Mutating a nanobody against a DUF1617 family protein

Our target was a DUF1617 family protein from Bacillaceae: MFKIKNVYLKEAAELLFNLTLKGKQSRHRTKLVNIMSDRLKEVEEQRVKLAKEYSYVDEKGNPKEENGRFQIEDHVGFQNEVEELFNEHLVVEGEDNRIMLQTVADALLKTDEEFSGQEAQVYDYLCQQFEDAK

We started from this nanobody, numbered sequentially rather than by an antibody scheme: QVQLQESGGGLVQPGGSLRLSCAASGRSLFFQRVSWFRQAPGKEREFVATATFIIDLTFYADSVQGRFTVSRDNAKNTVYLQMNSLKPEDTAVYYCAIGDFFGAPGEPSYWGQGTQVTVSS

Predicted complex (target, then binder):
Amino acid sequence: MFKIKNVYLKEAAELLFNLTLKGKQSRHRTKLVNIMSDRLKEVEEQRVKLAKEYSYVDEKGNPKEENGRFQIEDHVGFQNEVEELFNEHLVVEGEDNRIMLQTVADALLKTDEEFSGQEAQVYDYLCQQFEDAK
Amino acid sequence: QVQLQESGGGLVQPGGSLRLSCAASGRSLFFQRVSWFRQAPGKEREFVATATFIIDLTFYADSVQGRFTVSRDNAKNTVYLQMNSLKPEDTAVYYCAIGDFFGAPGEPSYWGQGTQVTVSS
């Protein structure tokens, strides 16, 4: 099974999206990016829910929000919950996904694209997760 | 890296409309948390709207809710702010910016140069 921590989903999806691919490789890469995007939406929705739960309440009884940010009351509690959420994994498994995962892993390993800095760290992480899924 | 360029500002009468553009080079805005901010003379910079297009999420400040809409051009690396029913209070320099994807603590990391919007009779 392929596993990836929630905290890496955005950078991984962007890296995969930016690979120059065609045909089957492109279709399968897009499928995996879509799976990652669906999880990203869930993660952000849960993070916003946590932010509201840990925020001060305004005069109207709503979570207090200023300039696009919830005003967190319990920063330590909120940070602990977000860390737990970010360390949870998306798991991609089953026969329906097996060929897609093989196709994407092969394309990623064989790419001529160069990665540096944080992008290189994300590349290494993705390659390790595909290897561990064998 | 990322460079952001706003355009589309100008002078408009109250009740009018403008569409601002934020064009990017270096990175796809589809994968970024893109925000609009504005700053009026003598005031602090304030949040206007944010969009995270890959996950189809948008947020608007209460003061612009229902009048402003954020959108993206699929063929271009450009985000738009459609501003309708403009008021003198909307007069400001408008900035697009990119920040942390999850809305984590911190300020946006990349800012455009800004475009002036003036709403006046």

The site combined a helical face, including the target's Lys10, Glu14, Phe17, Leu40, Glu44 and Arg47, with a loop around Asn67 to Phe70. The nanobody's CDR1 lay near Glu14, CDR2 and CDR3 met Leu40 and Glu44, and its framework reached the loop. All the structures and binding effects here were computed, not measured, and could be mistaken.

1. Relative to the starting nanobody, S28M+Q32Y probably bound better. In CDR1, Ser28 had only grazed the target's Glu14, whereas Met28 hydrogen-bonded to it through the backbone and packed on Phe17. Tyr32 kept Gln32's hydrogen bond to Glu14 and added packing, but lost the bond to Lys10. The larger side chains may have buried more surface, though the pose also shifted and neither mutation could be credited alone. This became the parent sequence.

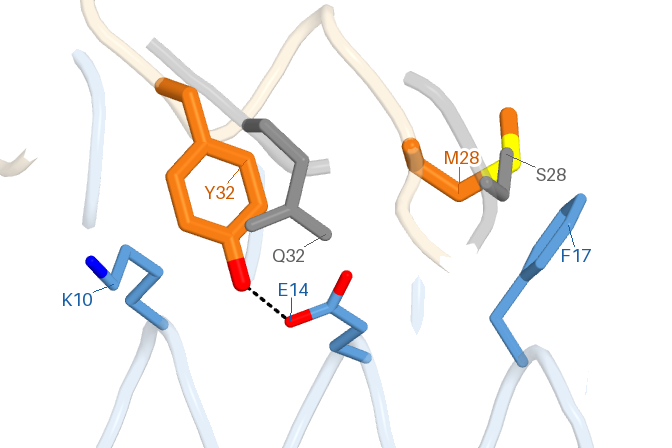
S28M+Q32Y by the target's Lys10, Glu14 and Phe17, with old side chains gray, new ones orange and target residues blue. Dashes in these pictures mark polar contacts in a single prediction; the description keeps to bonds found in a majority of the models.

2. For Y32D+F101I, the computed result was weaker binding. Asp32 formed a salt bridge with the target's Lys10, but put a negative charge beside Glu14, where tyrosine had bonded and packed. In CDR3, Ile101 kept contact with Glu44 and added Lys10. Charge repulsion was a plausible cause, and we kept the parent sequence.

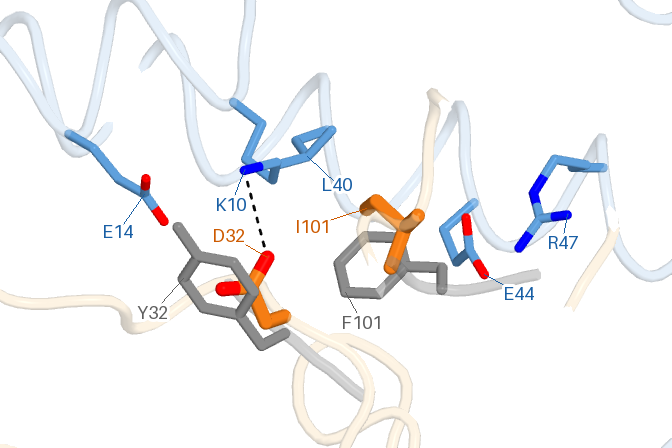
Y32D+F101I with the target's Lys10, Glu14, Leu40, Glu44 and Arg47.

3. F31R+P105R yielded a binder predicted to grip far less firmly. Phe31 in CDR1 had nestled among the target's Lys10, Ala13, Glu14 and Leu40, while Pro105 in CDR3 had skimmed the loop. No reliable pose emerged, so we could only suspect that arginine suited those surroundings poorly.

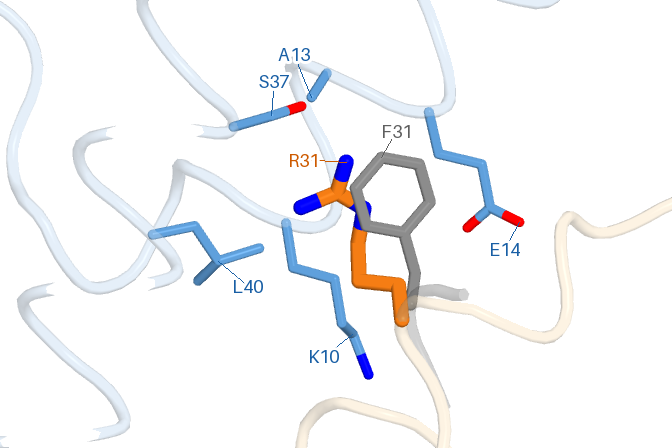
F31R laid onto the parent's pose, by the target's Lys10, Ala13, Glu14, Ser37 and Leu40.

4. Against the parent sequence, I55G+F102H probably bound much worse. Ile55 in CDR2 had rested on the target's Lys41, Glu44, Glu45 and Val48; glycine, lacking a side chain, made no lasting contact. In CDR3, Phe102 had lain against Arg47, but His102 met Val7 and Glu11 instead. Either change could have been responsible.

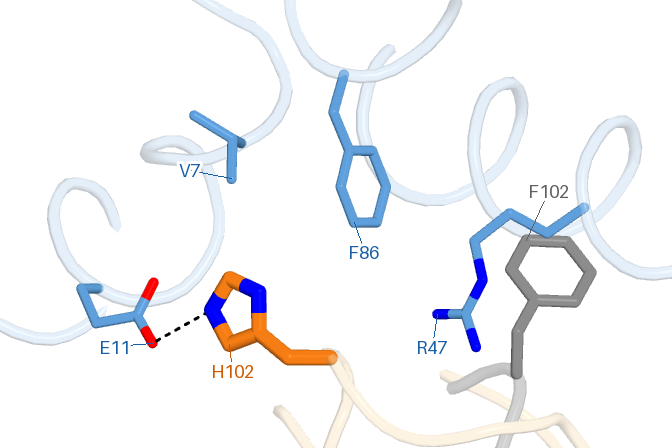
F102H with the target's Val7, Glu11, Arg47 and Phe86, the old binder laid onto the new pose.

5. The calculation for I55L gave much weaker binding. Leucine retained the target's Glu44 and Glu45 but lost Lys41 and Val48, and the binder's Phe59 came away from Glu65 and Phe70. Since leucine and isoleucine are isomers, the position seemed to depend on branching as well as hydrophobicity.

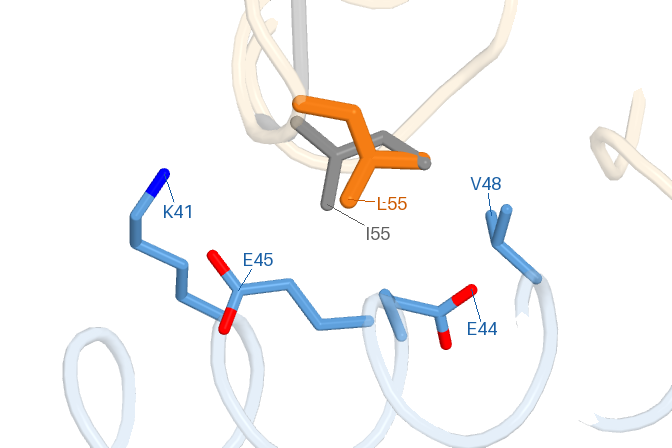
I55L by the target's Lys41, Glu44, Glu45 and Val48.

6. T52V gave a far looser predicted grip. Neither residue at this CDR2 position held a contact with the target, yet the binder's Met28 lost its bond to Glu14, and its Asp100 lost a salt bridge to Lys10. Perhaps the threonine hydroxyl helped shape the binding loops.

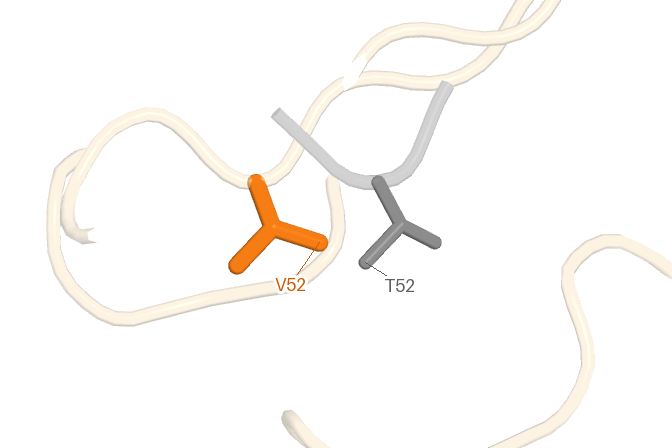
T52V, with no target residue close enough to draw.

7. Compared with the parent sequence, F102L probably bound about the same. Leucine traded the target's Arg47 for Leu40 and Phe86, and the binder's Gly106 gained a backbone hydrogen bond to Arg69. One packing arrangement apparently substituted for another, and we retained Phe102.

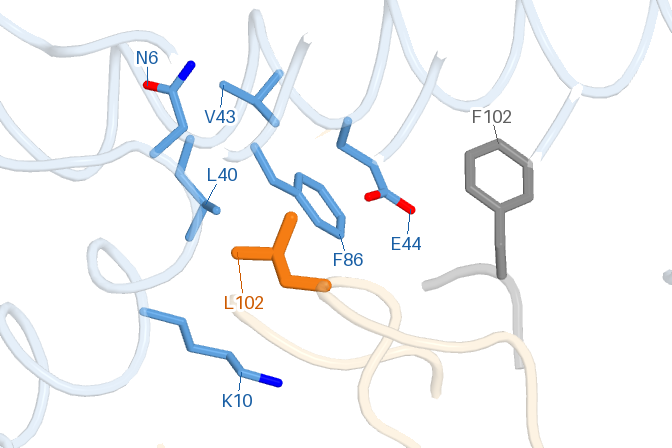
F102L with the target's Lys10, Leu40, Val43, Glu44 and Phe86, the old binder laid onto the new pose.

8. Computed binding for F31Y+F59L was weaker. Tyr31 preserved the ring's contacts and added a hydrogen bond to the target's Ser37. In CDR2, Leu59 still touched Glu65 and Gly68 but no longer Phe70. Losing that aromatic pairing may have outweighed the new bond, though the mutations were not tested separately.

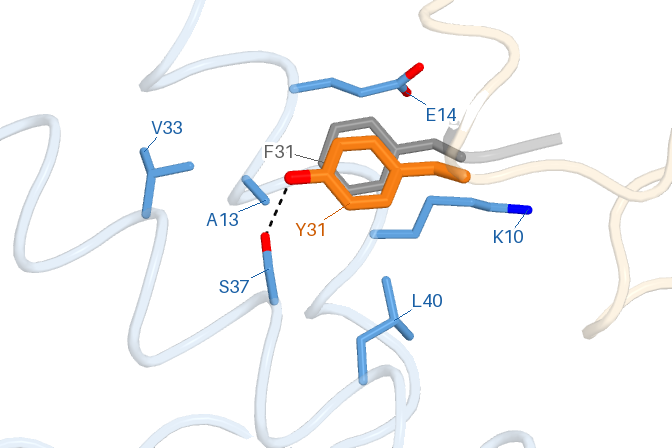
F31Y among the target's Lys10, Ala13, Glu14, Ser37 and Leu40.

9. T50I produced a binder expected to hold less firmly. Threonine in CDR2 had brushed the target's Gly68, and isoleucine merely brushed Asn67 as well. The binder's Phe102 left Arg47, but that had been tolerated in design 7, so the contacts offered no clear explanation.

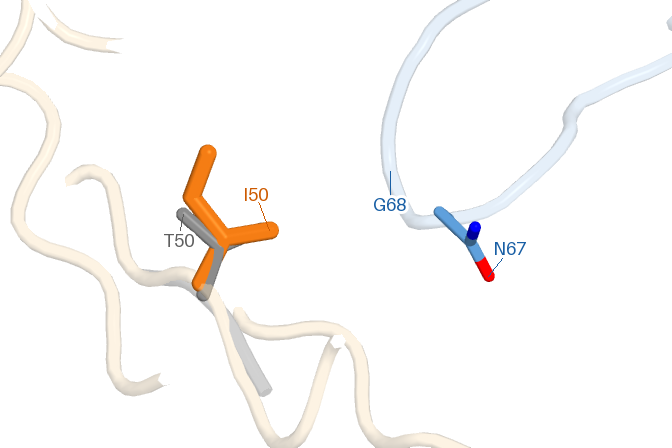
T50I beside the target's Asn67 and Gly68.

10. Relative to the parent sequence, I55L+D100Y probably bound far worse. Tyrosine removed the CDR3 charge that had paired with the target's Lys10, and no trustworthy pose was found. Because I55L had been very costly alone, we could not judge Tyr100 separately.

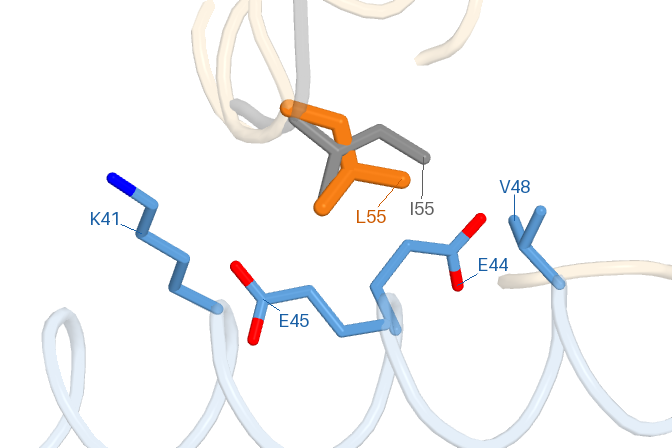
I55L with the target's Lys41, Glu44, Glu45 and Val48.

11. For M28P, the modelled binding was much weaker. Proline packed against the target's Glu14 and Phe17, but methionine's backbone hydrogen bond to Glu14 disappeared. Proline has no amide hydrogen and stiffens the chain, either of which could have unsettled CDR1.

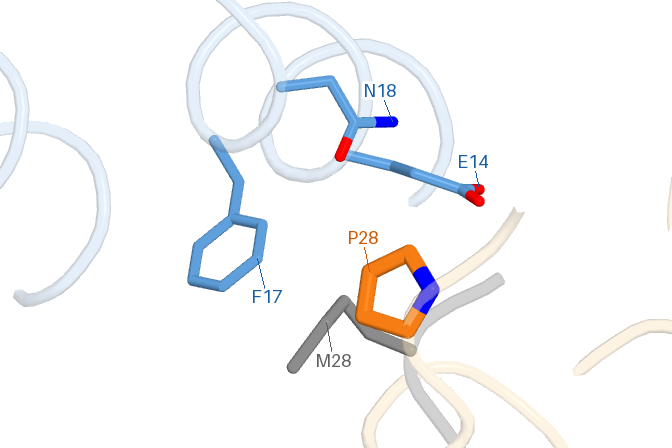
M28P by the target's Glu14, Phe17 and Asn18.

12. F101Q yielded a binder predicted to grip more firmly. Phe101 had leaned on the target's Glu44, whereas Gln101 lay against Arg69. The binder's Ile54 now reached Glu44, its Phe31 reached Ser37, and its Tyr32 reached Lys10. A flexible polar side chain may have suited these charged surroundings and let the other loops settle. This became the new parent sequence.

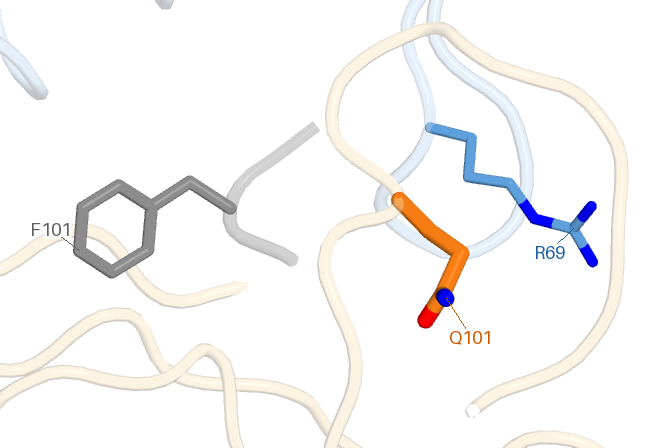
F101Q beside the target's Arg69, the old binder laid onto the new pose.

13. Against this new parent sequence, G26N probably bound about equally well. Glycine in CDR1 had grazed the target's Glu14, and asparagine grazed Asn18, suggesting a peripheral position. The binder's Asp100 lost a salt bridge with Arg47 at no evident cost. We kept Gly26.

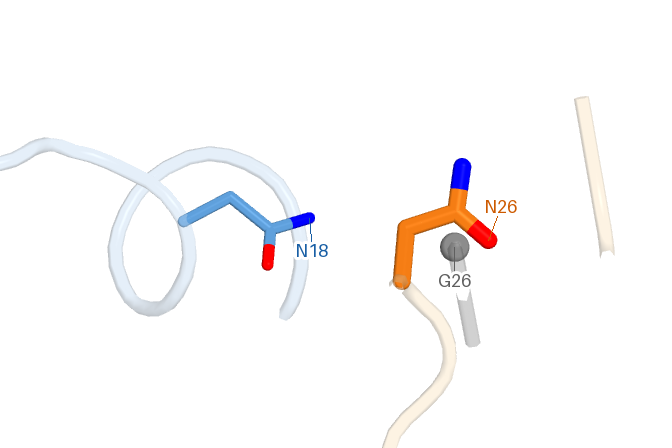
G26N near the target's Asn18.

14. The computation for G106E indicated much weaker binding. Although glutamate could in principle pair with the target's Arg69, it only skimmed it, as glycine had. The framework's Phe47 also lost Asn67. CDR3 may have needed glycine's backbone freedom here.

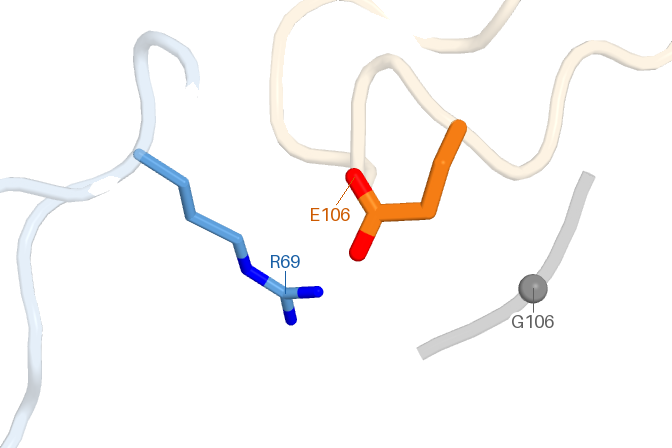
G106E near the target's Arg69, the old binder laid onto the new pose.

15. F31L+D100E gave a binder expected to hold far less firmly. Leu31 kept the target's Lys10 and Leu40 but lost Ala13, Glu14 and Ser37. Glu100 had the same charge as aspartate and a longer side chain, yet lost the salt bridges to Lys10 and Arg47. Either loss of fit could have explained the drop.

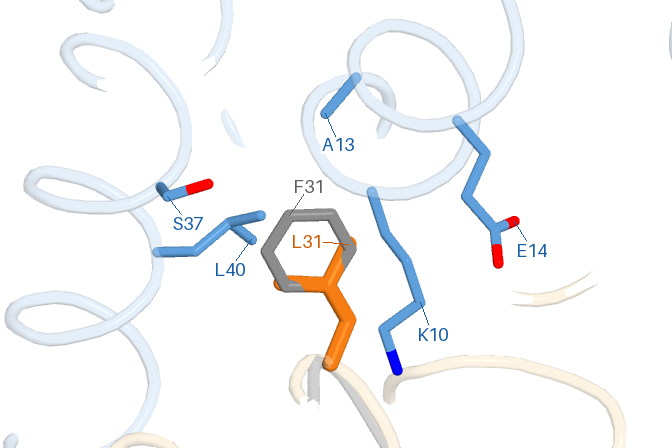
F31L among the target's Lys10, Ala13, Glu14, Ser37 and Leu40.

16. Compared with the parent sequence, F59I+P105M probably bound much worse. Ile59, like Leu59 earlier, failed to reach the target's Phe70. Met105 packed on His75 and Phe78, where proline had made only glancing contact with Arg69 and His75. The repeated loss of Phe70 was suggestive, but removing proline could also have loosened CDR3.

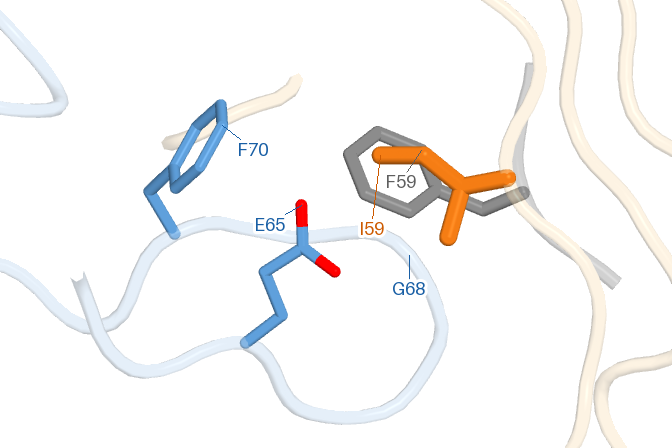
F59I with the target's Glu65, Gly68 and Phe70.

17. Computed binding for M28E was far weaker. The pose changed, taking residue 28 from the target's Glu14 and Phe17 to Gly117, Gln118 and Gln121. A negative charge was presumably unwelcome between an acid and an aromatic ring.

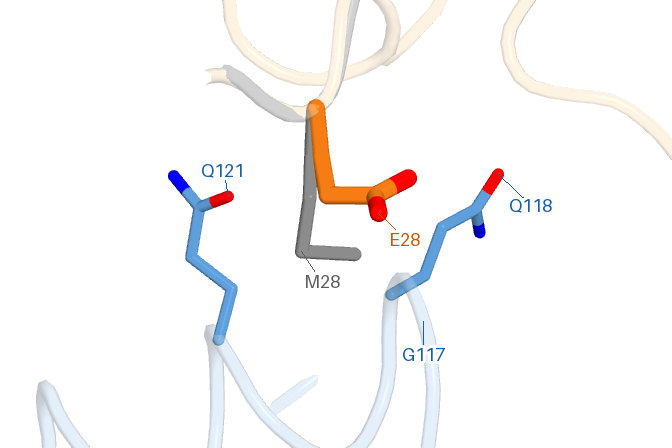
M28E with the target's Gly117, Gln118 and Gln121, the old binder laid onto the new pose.

18. I54L yielded a binder predicted to grip less firmly. Both side chains at this CDR2 position packed on the target's Leu40, Lys41 and Glu44, so the contacts did not explain the difference. We kept Ile54.

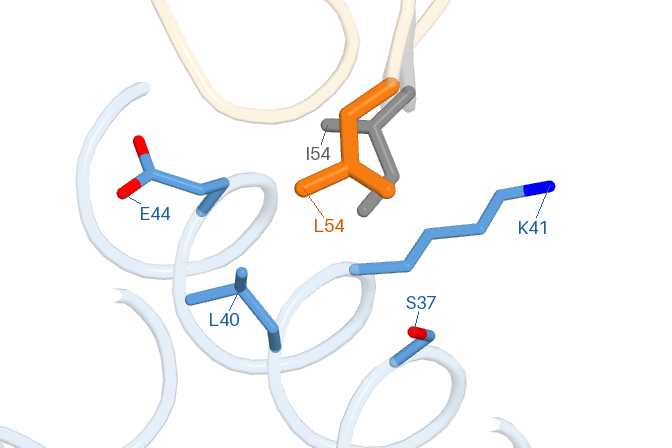
I54L by the target's Ser37, Leu40, Lys41 and Glu44.

The best was design 12, carrying S28M+Q32Y+F101Q. It was predicted to bind better than the starting nanobody, with moderate confidence in its interface: QVQLQESGGGLVQPGGSLRLSCAASGRMLFFYRVSWFRQAPGKEREFVATATFIIDLTFYADSVQGRFTVSRDNAKNTVYLQMNSLKPEDTAVYYCAIGDQFGAPGEPSYWGQGTQVTVSS

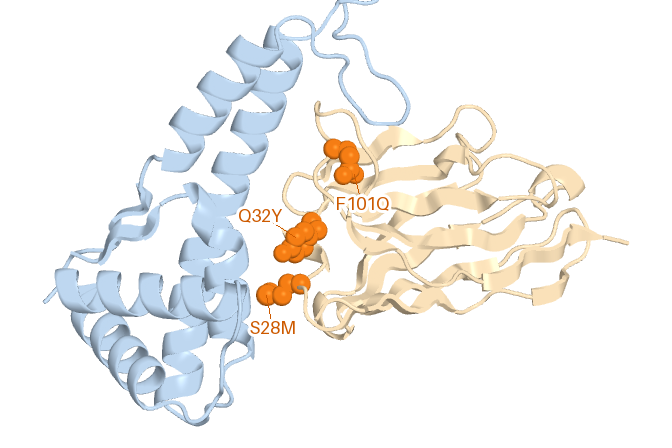
The final complex, with the target pale blue, the binder pale orange and the mutated side chains as orange spheres.

So what did this target want? The predictions favored close packing on its helices, including the carbon portions of charged side chains. In the binder's CDR1, that meant Met28 against Glu14 and Phe17, an aromatic Phe31 spanning Lys10 to Leu40, and Tyr32 bonding to Glu14. In CDR2, they favored branched isoleucines at 54 and 55 along the Leu40 to Val48 stretch, and Phe59 against the loop's Phe70. In CDR3, they favored a short acid at 100 near Lys10, polar glutamine at 101 by Arg69, and phenylalanine or leucine at 102. Support for positions 31, 32, 59 and 100 came only from paired mutations.

The predictions argued against acids beside the target's Glu14, proline at binder position 28, and leucine in place of either CDR2 isoleucine. They also favored leaving Thr50, Thr52 and Gly106 alone, even though those residues made little or no contact with the target.